The target is a protein-tyrosine-phosphatase from Actinomycetes.

Target sequence: MNRFRVLTVCTANVCRSPAAAAVLAAAVDEAGLSDSVEVGSAGTTWEAEGMPMDDRTAAALQRAGHRADLHAARTVHVNELAQWDLVLAMTLNHRETLQRQVEAAPELCAGTEVRMWGAFDPAMPEGATGSDLDVPDPWYEDDPAFDEMVARLERAVPSLLDAIRSRLD

Starting minibinder: SEELIERIREMLQKVRAGASVEEVIEFVKEVKKEVEDEKIKKLIEKFLKMLKEEGGKNPRLSFYILLAILEALQ

This is the structural model for those sequences.
Amino acid sequence: MNRFRVLTVCTANVCRSPAAAAVLAAAVDEAGLSDSVEVGSAGTTWEAEGMPMDDRTAAALQRAGHRADLHAARTVHVNELAQWDLVLAMTLNHRETLQRQVEAAPELCAGTEVRMWGAFDPAMPEGATGSDLDVPDPWYEDDPAFDEMVARLERAVPSLLDAIRSRLD
Amino acid sequence: SEELIERIREMLQKVRAGASVEEVIEFVKEVKKEVEDEKIKKLIEKFLKMLKEEGGKNPRLSFYILLAILEALQ
Repeated sequence: MNRFRVLTVCTANVCRSPAAAAVLAAAVDEAGLSDSVEVGSAGTTWEAEGMPMDDRTAAALQRAGHRADLHAARTVHVNELAQWDLVLAMTLNHRETLQRQVEAAPELCAGTEVRMWGAFDPAMPEGATGSDLDVPDPWYEDDPAFDEMVARLERAVPSLLDAIRSRLD
Repeated sequence: SEELIERIREMLQKVRAGASVEEVIEFVKEVKKEVEDEKIKKLIEKFLKMLKEEGGKNPRLSFYILLAILEALQ
């Protein structure tokens, strides 16, 4: 009945977090876990609400074989955080912001875990911490940076699936 | 600066309401003058070039550039 709920978060919810959600959702579906796991995305700022996914991000997802579904940017609110089991921040700054919100409502958010997406990337050196684990914003770079972002997001997926499965048990 | 961040947020609203690329270019030039960090100034220079060359062809470019500046300043 209740699915395990995973939320990816960046600033505007038009590039990194919707791409991360698309990549993870595809893997959840391929693993046969869609009835047990829900994947969503949101941003920390309201200014982009309603905006579609960035076109270069959508194109990079499609080149990598992922769906670039219709998307409308949304903001995560503190009351909403309690409804998510695992929140995956794209950067350290995102994680710290979200963690402060969770800690400000500890009884409400007791079941909400906040992690950095990069903590699940096996290419990171052992002991990598803080902003070392950031998913870089490709937005002001050329098209190859978007493909690199998608490939970087993909690296974390097997470890994320393992972590999600362990929480289902 | 909090005042600069708030002005950028106001310009984001104007862009959603249809502000011209030319208005955004002039605003971003003013933002550049107020930024002391040389790395951020160079980023803004790159953004100004993008706006001048592609702003009329990509209706979302103004919005994304302002968001990128906002994130860099925070």

All the structures and binding outcomes here are computed predictions, not measurements.

The first candidate mutates the binder with R16M in helix 1 and Y64I in helix 4. The starting design can't be placed reliably on the target, so neither old residue has known contacts. Per the model, the pair probably impairs recognition of the target. Placement stays uncertain, and I can't separate losing a charge from losing an aromatic ring. The start remains the working design.

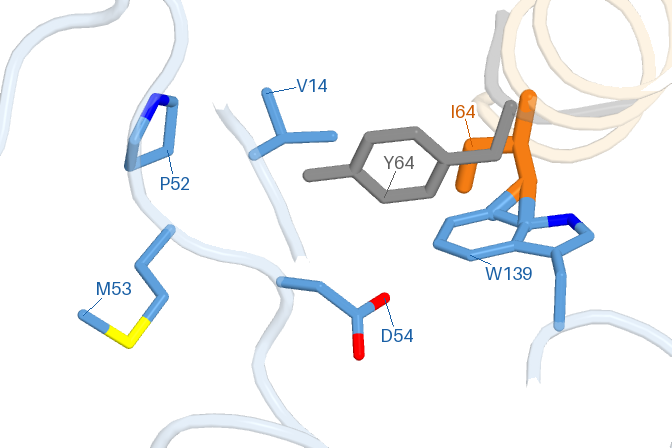
Y64I with target V14, P52, M53, D54 and W139; close-ups show the old side chain in gray, the new one in orange and target residues in blue. Throughout, dashed lines are the polar contacts of just the one model drawn; some don't hold up in repeat predictions, and the text doesn't count them.

Next is R60K, in helix 4, where the arginine has no established partner. If I had to sum up the prediction in a word, it'd be neutral. Lysine keeps the positive charge, which may be why little changes, but the complex is still unresolved and the mutation isn't kept.

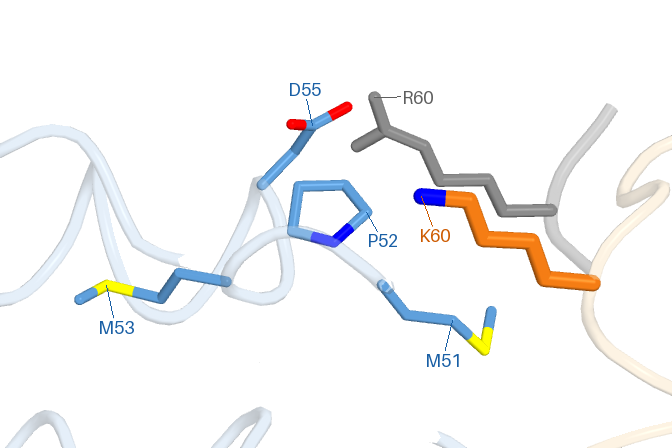
R60K with target M51, P52, M53 and D55.

This candidate combines L12F and R16A in helix 1 with L61I and E71M in helix 4, again with no dependable contacts to start from. Introduced into the working design, the set produces a predicted loss in binding. It removes charged side chains and reshapes hydrophobic ones, but without a credible binding mode I can't say which matters.

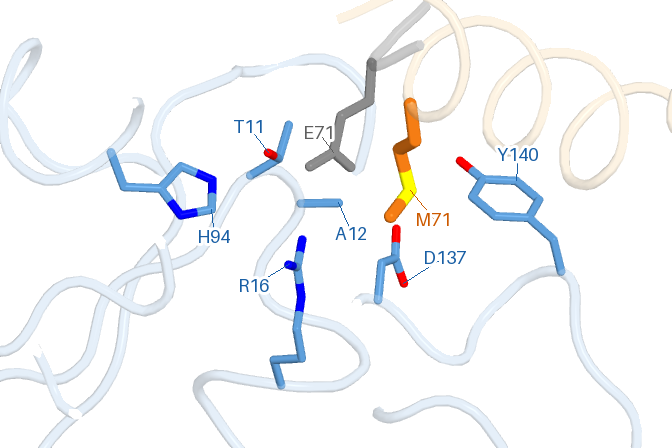
E71M with target T11, A12, R16, H94, D137 and Y140.

Now R16Q goes in alone, replacing a binder arginine whose partners are still unknown. The computed binding outlook is likely negative. No trustworthy pose emerges, but this time the loss belongs to one position. Glutamine is polar and can donate hydrogen bonds, so I infer that arginine's charge or longer reach is useful.

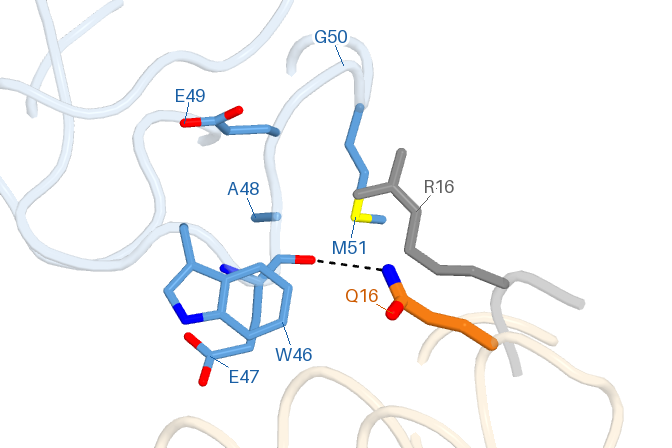
R16Q with target W46, E47, A48, E49, G50 and M51.

Y64F removes the hydroxyl from the helix 4 tyrosine, whose contacts are also undetermined. The model says this probably leaves recognition about where it was. The pose is still uncertain, so all I take from it is that the hydroxyl seems to add little in this background. The working design keeps Y64.

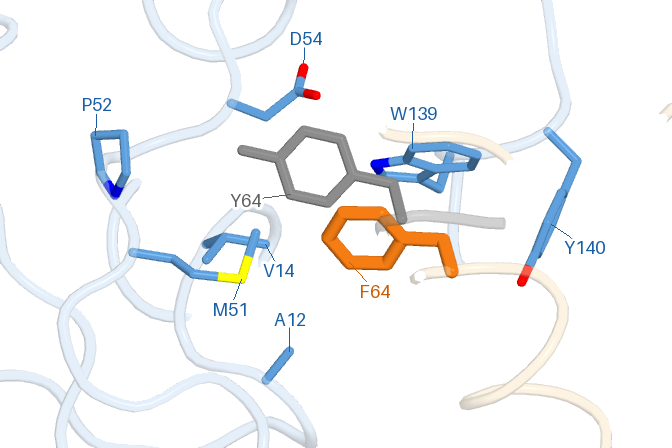
Y64F with target A12, V14, M51, P52, D54, W139 and Y140.

The next candidate pairs K46R in helix 3 with A68I in helix 4, neither at a position with assignable contacts. In a word, the prediction is worse. Both side chains get bigger, so crowding is conceivable, but there is no reliable structure to check that against.

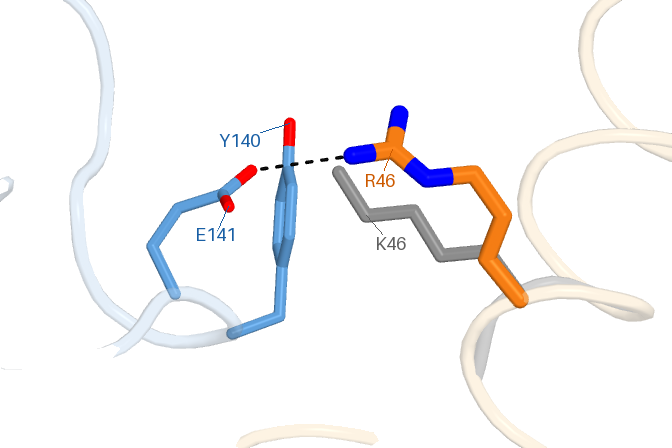
K46R with target Y140 and E141, the old binder overlaid on the new pose.

R9H changes a helix 1 arginine that has no known target partner. In the working design, it produces a predicted gain in binding, and the binder now settles into a confident pose. H9 hydrogen bonds to target E47 and rests against it. Arginine could also pair with a glutamate, so the advantage may lie in histidine's shorter, stiffer side chain fitting the available space. R9H is carried forward.

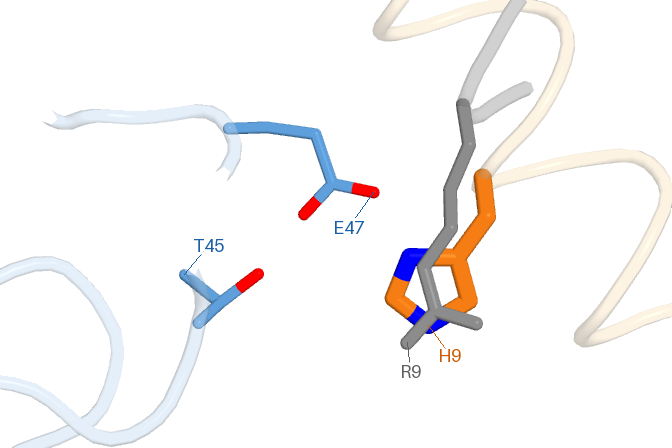
R9H with target T45 and E47.

Then come L12F, R16W, M50Q and F63L together. In the working design, binder L12 lies against target E47, and binder R16 hydrogen bonds to the backbone of target E47 and E49. Binder M50, in helix 3, contacts target W139, while F63, in helix 4, covers target E47, A48 and M51.

The predicted outlook is strongly negative, and the pose is no longer dependable. Several of these mutations disturb the patch around target E47 at once. Tryptophan probably can't reproduce arginine's backbone bonds, which would fit the R16Q result, but the blame can't be divided.

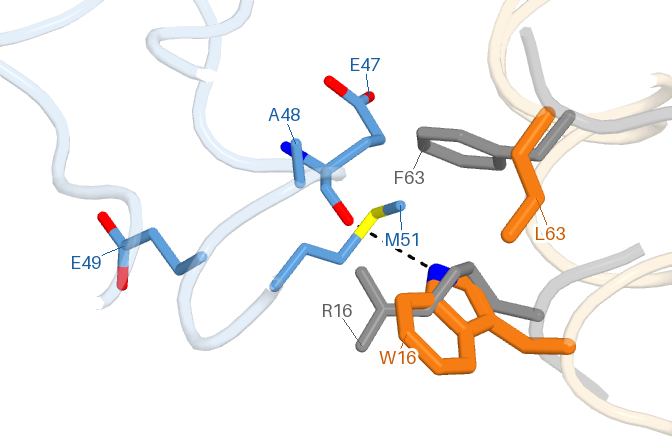
R16W and F63L with target E47, A48, E49 and M51.

Another combination is L12H, K46R, L67A and E71D. Binder L12 sits on target E47, and K46 forms a salt bridge with target E141 and a hydrogen bond to the target's Y140 backbone. In helix 4, L67 grazes target A12 and T45, while E71 hydrogen bonds to target T11 and pairs with the target's own R16.

Per the model, this set probably impairs recognition severely. With the binding mode now uncertain, there are no new contacts to read. K46R and E71D both preserve charge, but they alter the geometry that salt bridges depend on. Either could contribute, as could the loss of the leucines.

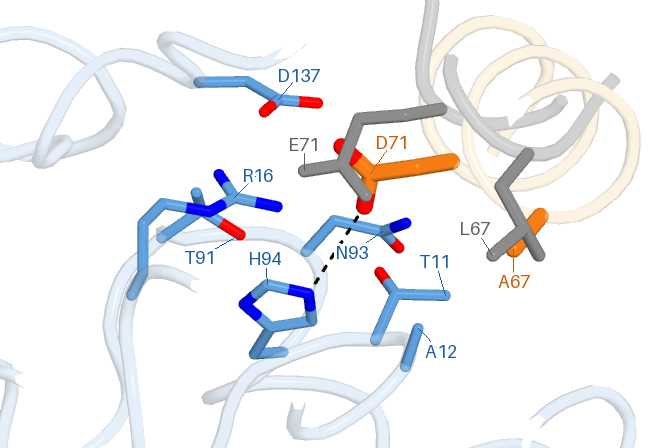
E71D and L67A with target T11, A12, R16, T91, N93, H94 and D137.

N58D adds a negative charge at a binder loop position that makes no lasting contact with the target. My one-word summary of the prediction is neutral. The aspartate finds no steady partner either, which likely explains the indifference. The working design is unchanged.

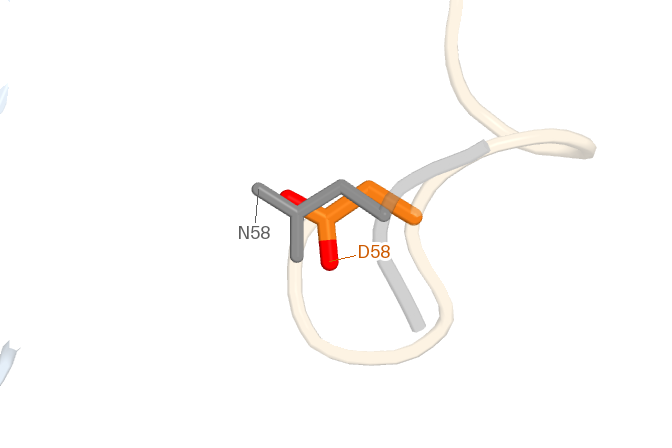
N58D, with no target residue near enough to be drawn.

The next candidate combines N58D with L12I, Q13V and M50K. Going in, binder L12 leans on target E47, Q13 on target W46 and M50 on target W139, while N58 is free of steady contacts. Together, the mutations produce a computed gain in binding, and all of them enter the working design.

I12 keeps the contact with target E47, but V13, K50 and D58 only brush target E47, Y140 and W139, respectively. The more interesting changes are elsewhere. Binder L67 now nestles against target T11 and T45, and E71 gains a backbone hydrogen bond with target N93. Meanwhile, binder L43 leaves target Y140 and R60 leaves target P52. I read this as a shift that seats the end of helix 4 better, with no single mutation clearly responsible.

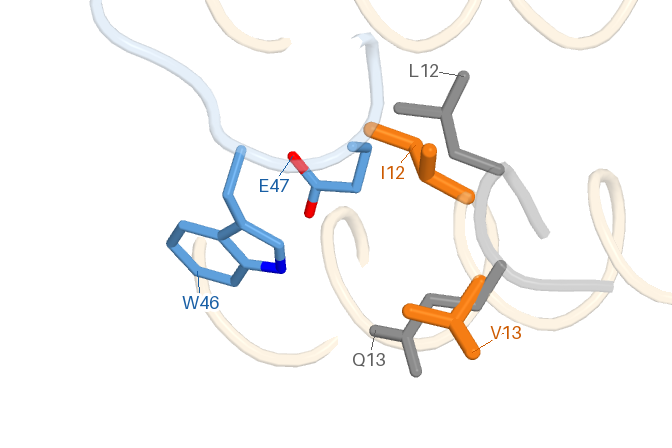
Q13V and L12I with target W46 and E47.

Y64H and A68G sit a turn apart on helix 4. Binder Y64 lies against target V14, M51 and W139 and has a backbone hydrogen bond with target Y140, whose side of the interface also touches binder A68. The predicted binding outlook is strongly positive, and both mutations are carried forward.

H64 gives up target V14 and M51, but keeps the W139 packing and the Y140 bond and adds a hydrogen bond to W139. G68 only skims target Y140. A compact polar ring plus the removal of a methyl group may let the helix settle better against this aromatic loop. That would fit the earlier loss with bulky A68I, though neither mutation here is tested alone. The gain comes despite binder R60 now approaching the like-charged target R56.

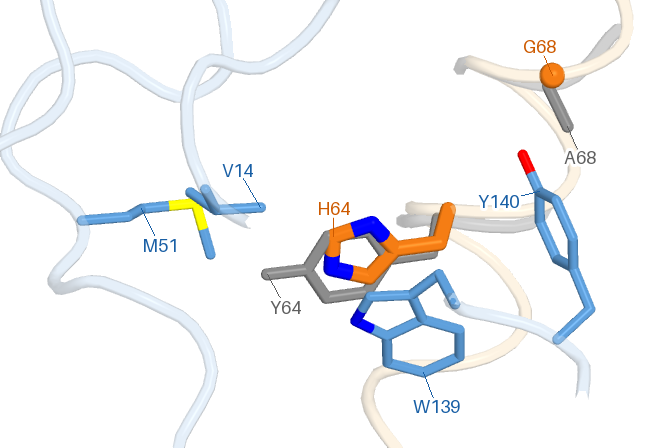
Y64H and A68G with target V14, M51, W139 and Y140.

A72H is near the end of helix 4, where the alanine has a backbone hydrogen bond with target N93. According to the model, it probably leaves recognition intact. The bond disappears and histidine makes only glancing contact with N93, suggesting that this bond is dispensable. The working design keeps A72.

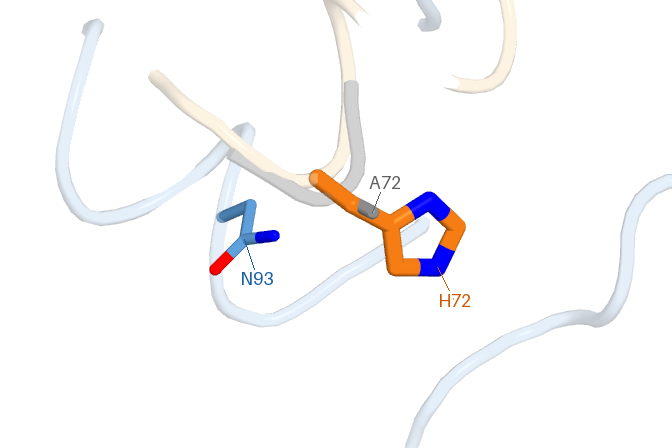
A72H with target N93.

Now take R16A with H64V. Binder R16 hydrogen bonds to the backbone of target E47, while H64 bonds to and packs against target W139 and has its backbone bond with target Y140. The prediction, in short, is much worse, and the model can no longer place the binder with confidence. Neither new side chain can hydrogen bond, and valine has no ring to lay against tryptophan. Holds on separate target loops are probably weakened together, though their shares are unknown.

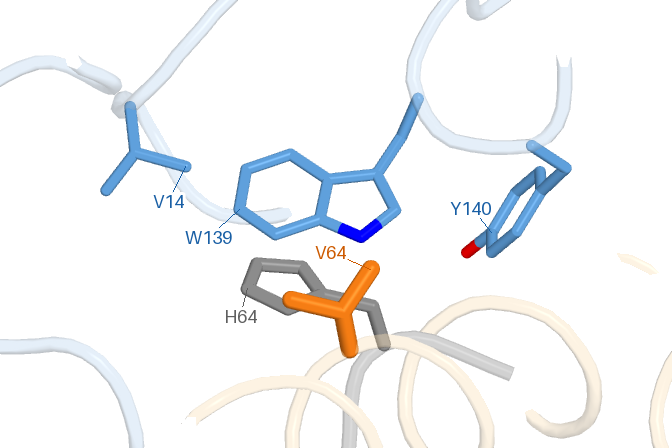
H64V with target V14, W139 and Y140.

E71D and A72E change neighbors on helix 4. Binder E71 hydrogen bonds to target T11, forms a salt bridge with target R16 and lies against target H94, close to the like-charged target D137. Both E71 and A72 have backbone bonds with target N93. Introduced into the working design, the pair produces a large predicted loss in binding.

D71 still bonds to target T11 and N93 and packs on T11, but loses the salt bridge and the H94 contact. E72 scarcely reaches N93. Since A72H gave up the same N93 bond at no clear cost, I suspect aspartate is too short to reach the target's arginine. The extra negative charge at 72 could also hurt.

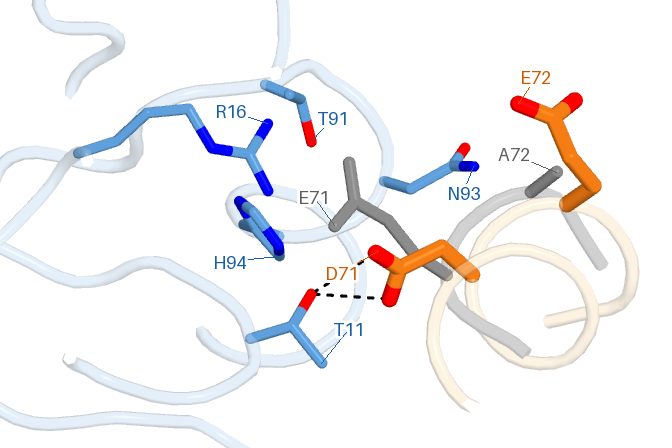
E71D and A72E with target T11, R16, T91, N93 and H94.

Next are K50N and A72M. In the current pose, binder K50 lies along target Y140 and hydrogen bonds to its backbone, and A72 has its bond with target N93. The computed outlook is strongly negative. N50 and M72 keep only marginal contact with those respective partners. Lysine can lay its carbon chain against a ring while its tip reaches a carbonyl, and asparagine is probably too short to do both. Given the tolerance for A72H, K50N is the likelier cause, though it isn't isolated.

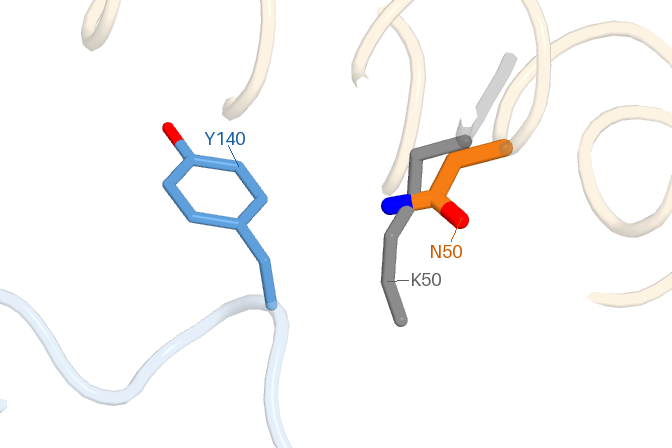
K50N with target Y140.

L70E replaces a helix 4 leucine that only lightly touches target T45. Per the model, it probably impairs recognition badly. The new glutamate sits close to target E47, so charge repulsion is the natural inference, right beside the residue that binder H9, I12, R16 and F63 gather around. Even a position with little direct contact can be sensitive to charge.

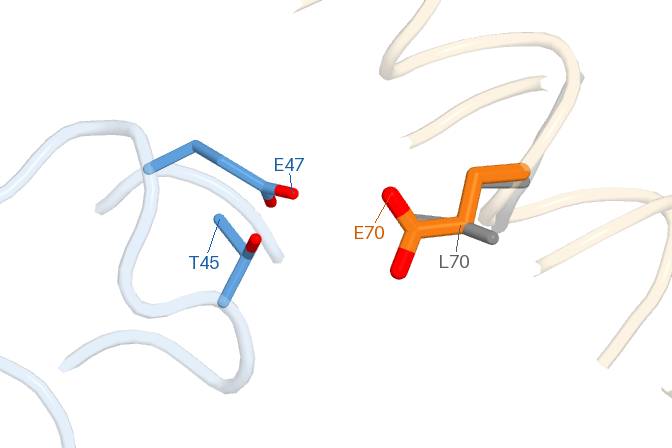
L70E with target T45 and E47.

F47L and F63M each replace a binder phenylalanine. F47, in helix 3, presses against target Y140, and F63 spans target E47, A48 and M51. Summed up briefly, the prediction is far worse, with no reliable pose left. Both replacements are hydrophobic, so the broad, rigid ring may matter at one or both sites, whether for contacting the target or for holding the binder's helices together.

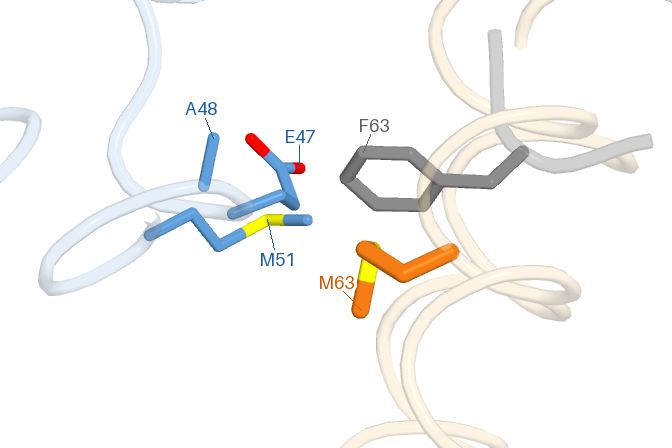
F63M with target E47, A48 and M51.

The best design overall carries R9H, L12I, Q13V, M50K, N58D, Y64H and A68G. It is predicted to bind far better than the start and has a confidently modelled interface.

Final sequence: SEELIERIHEMIVKVRAGASVEEVIEFVKEVKKEVEDEKIKKLIEKFLKKLKEEGGKDPRLSFHILLGILEALQ

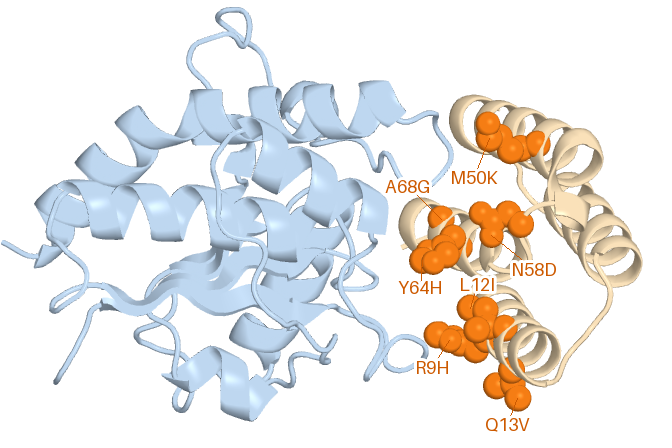
The whole final complex, with the target in pale blue, the binder in pale orange and side chains that differ from the start as orange spheres.

Around target E47, the predictions favor a binder with histidine at 9, an aliphatic side chain at 12, arginine at 16 to reach the backbone, and phenylalanine at 63. The histidine and arginine have the support of single mutations.

At the target's W139, Y140 and E141, they favor a mix of packing and well-placed polar groups. Binder H64 bonds to W139, with R60 and L61 packed alongside. Binder F47, K50 and I65 meet Y140, glycine at 68 leaves room, and K46 pairs with E141. Farther along helix 4, L67 rests on target T11 and T45, and a full-length glutamate at 71 reaches target T11 and R16. Much of this rests on combined mutations and modelled contacts, so the individual preferences are less certain.

The predictions argue against an acid at binder position 70 and against replacing binder R16. More tentatively, they disfavor shortening K50 or E71, adding bulk at 68, and trading the rings at 47, 63 and 64 for non-aromatic side chains. Positions 58 and 72 look more forgiving, at least toward aspartate and histidine, respectively.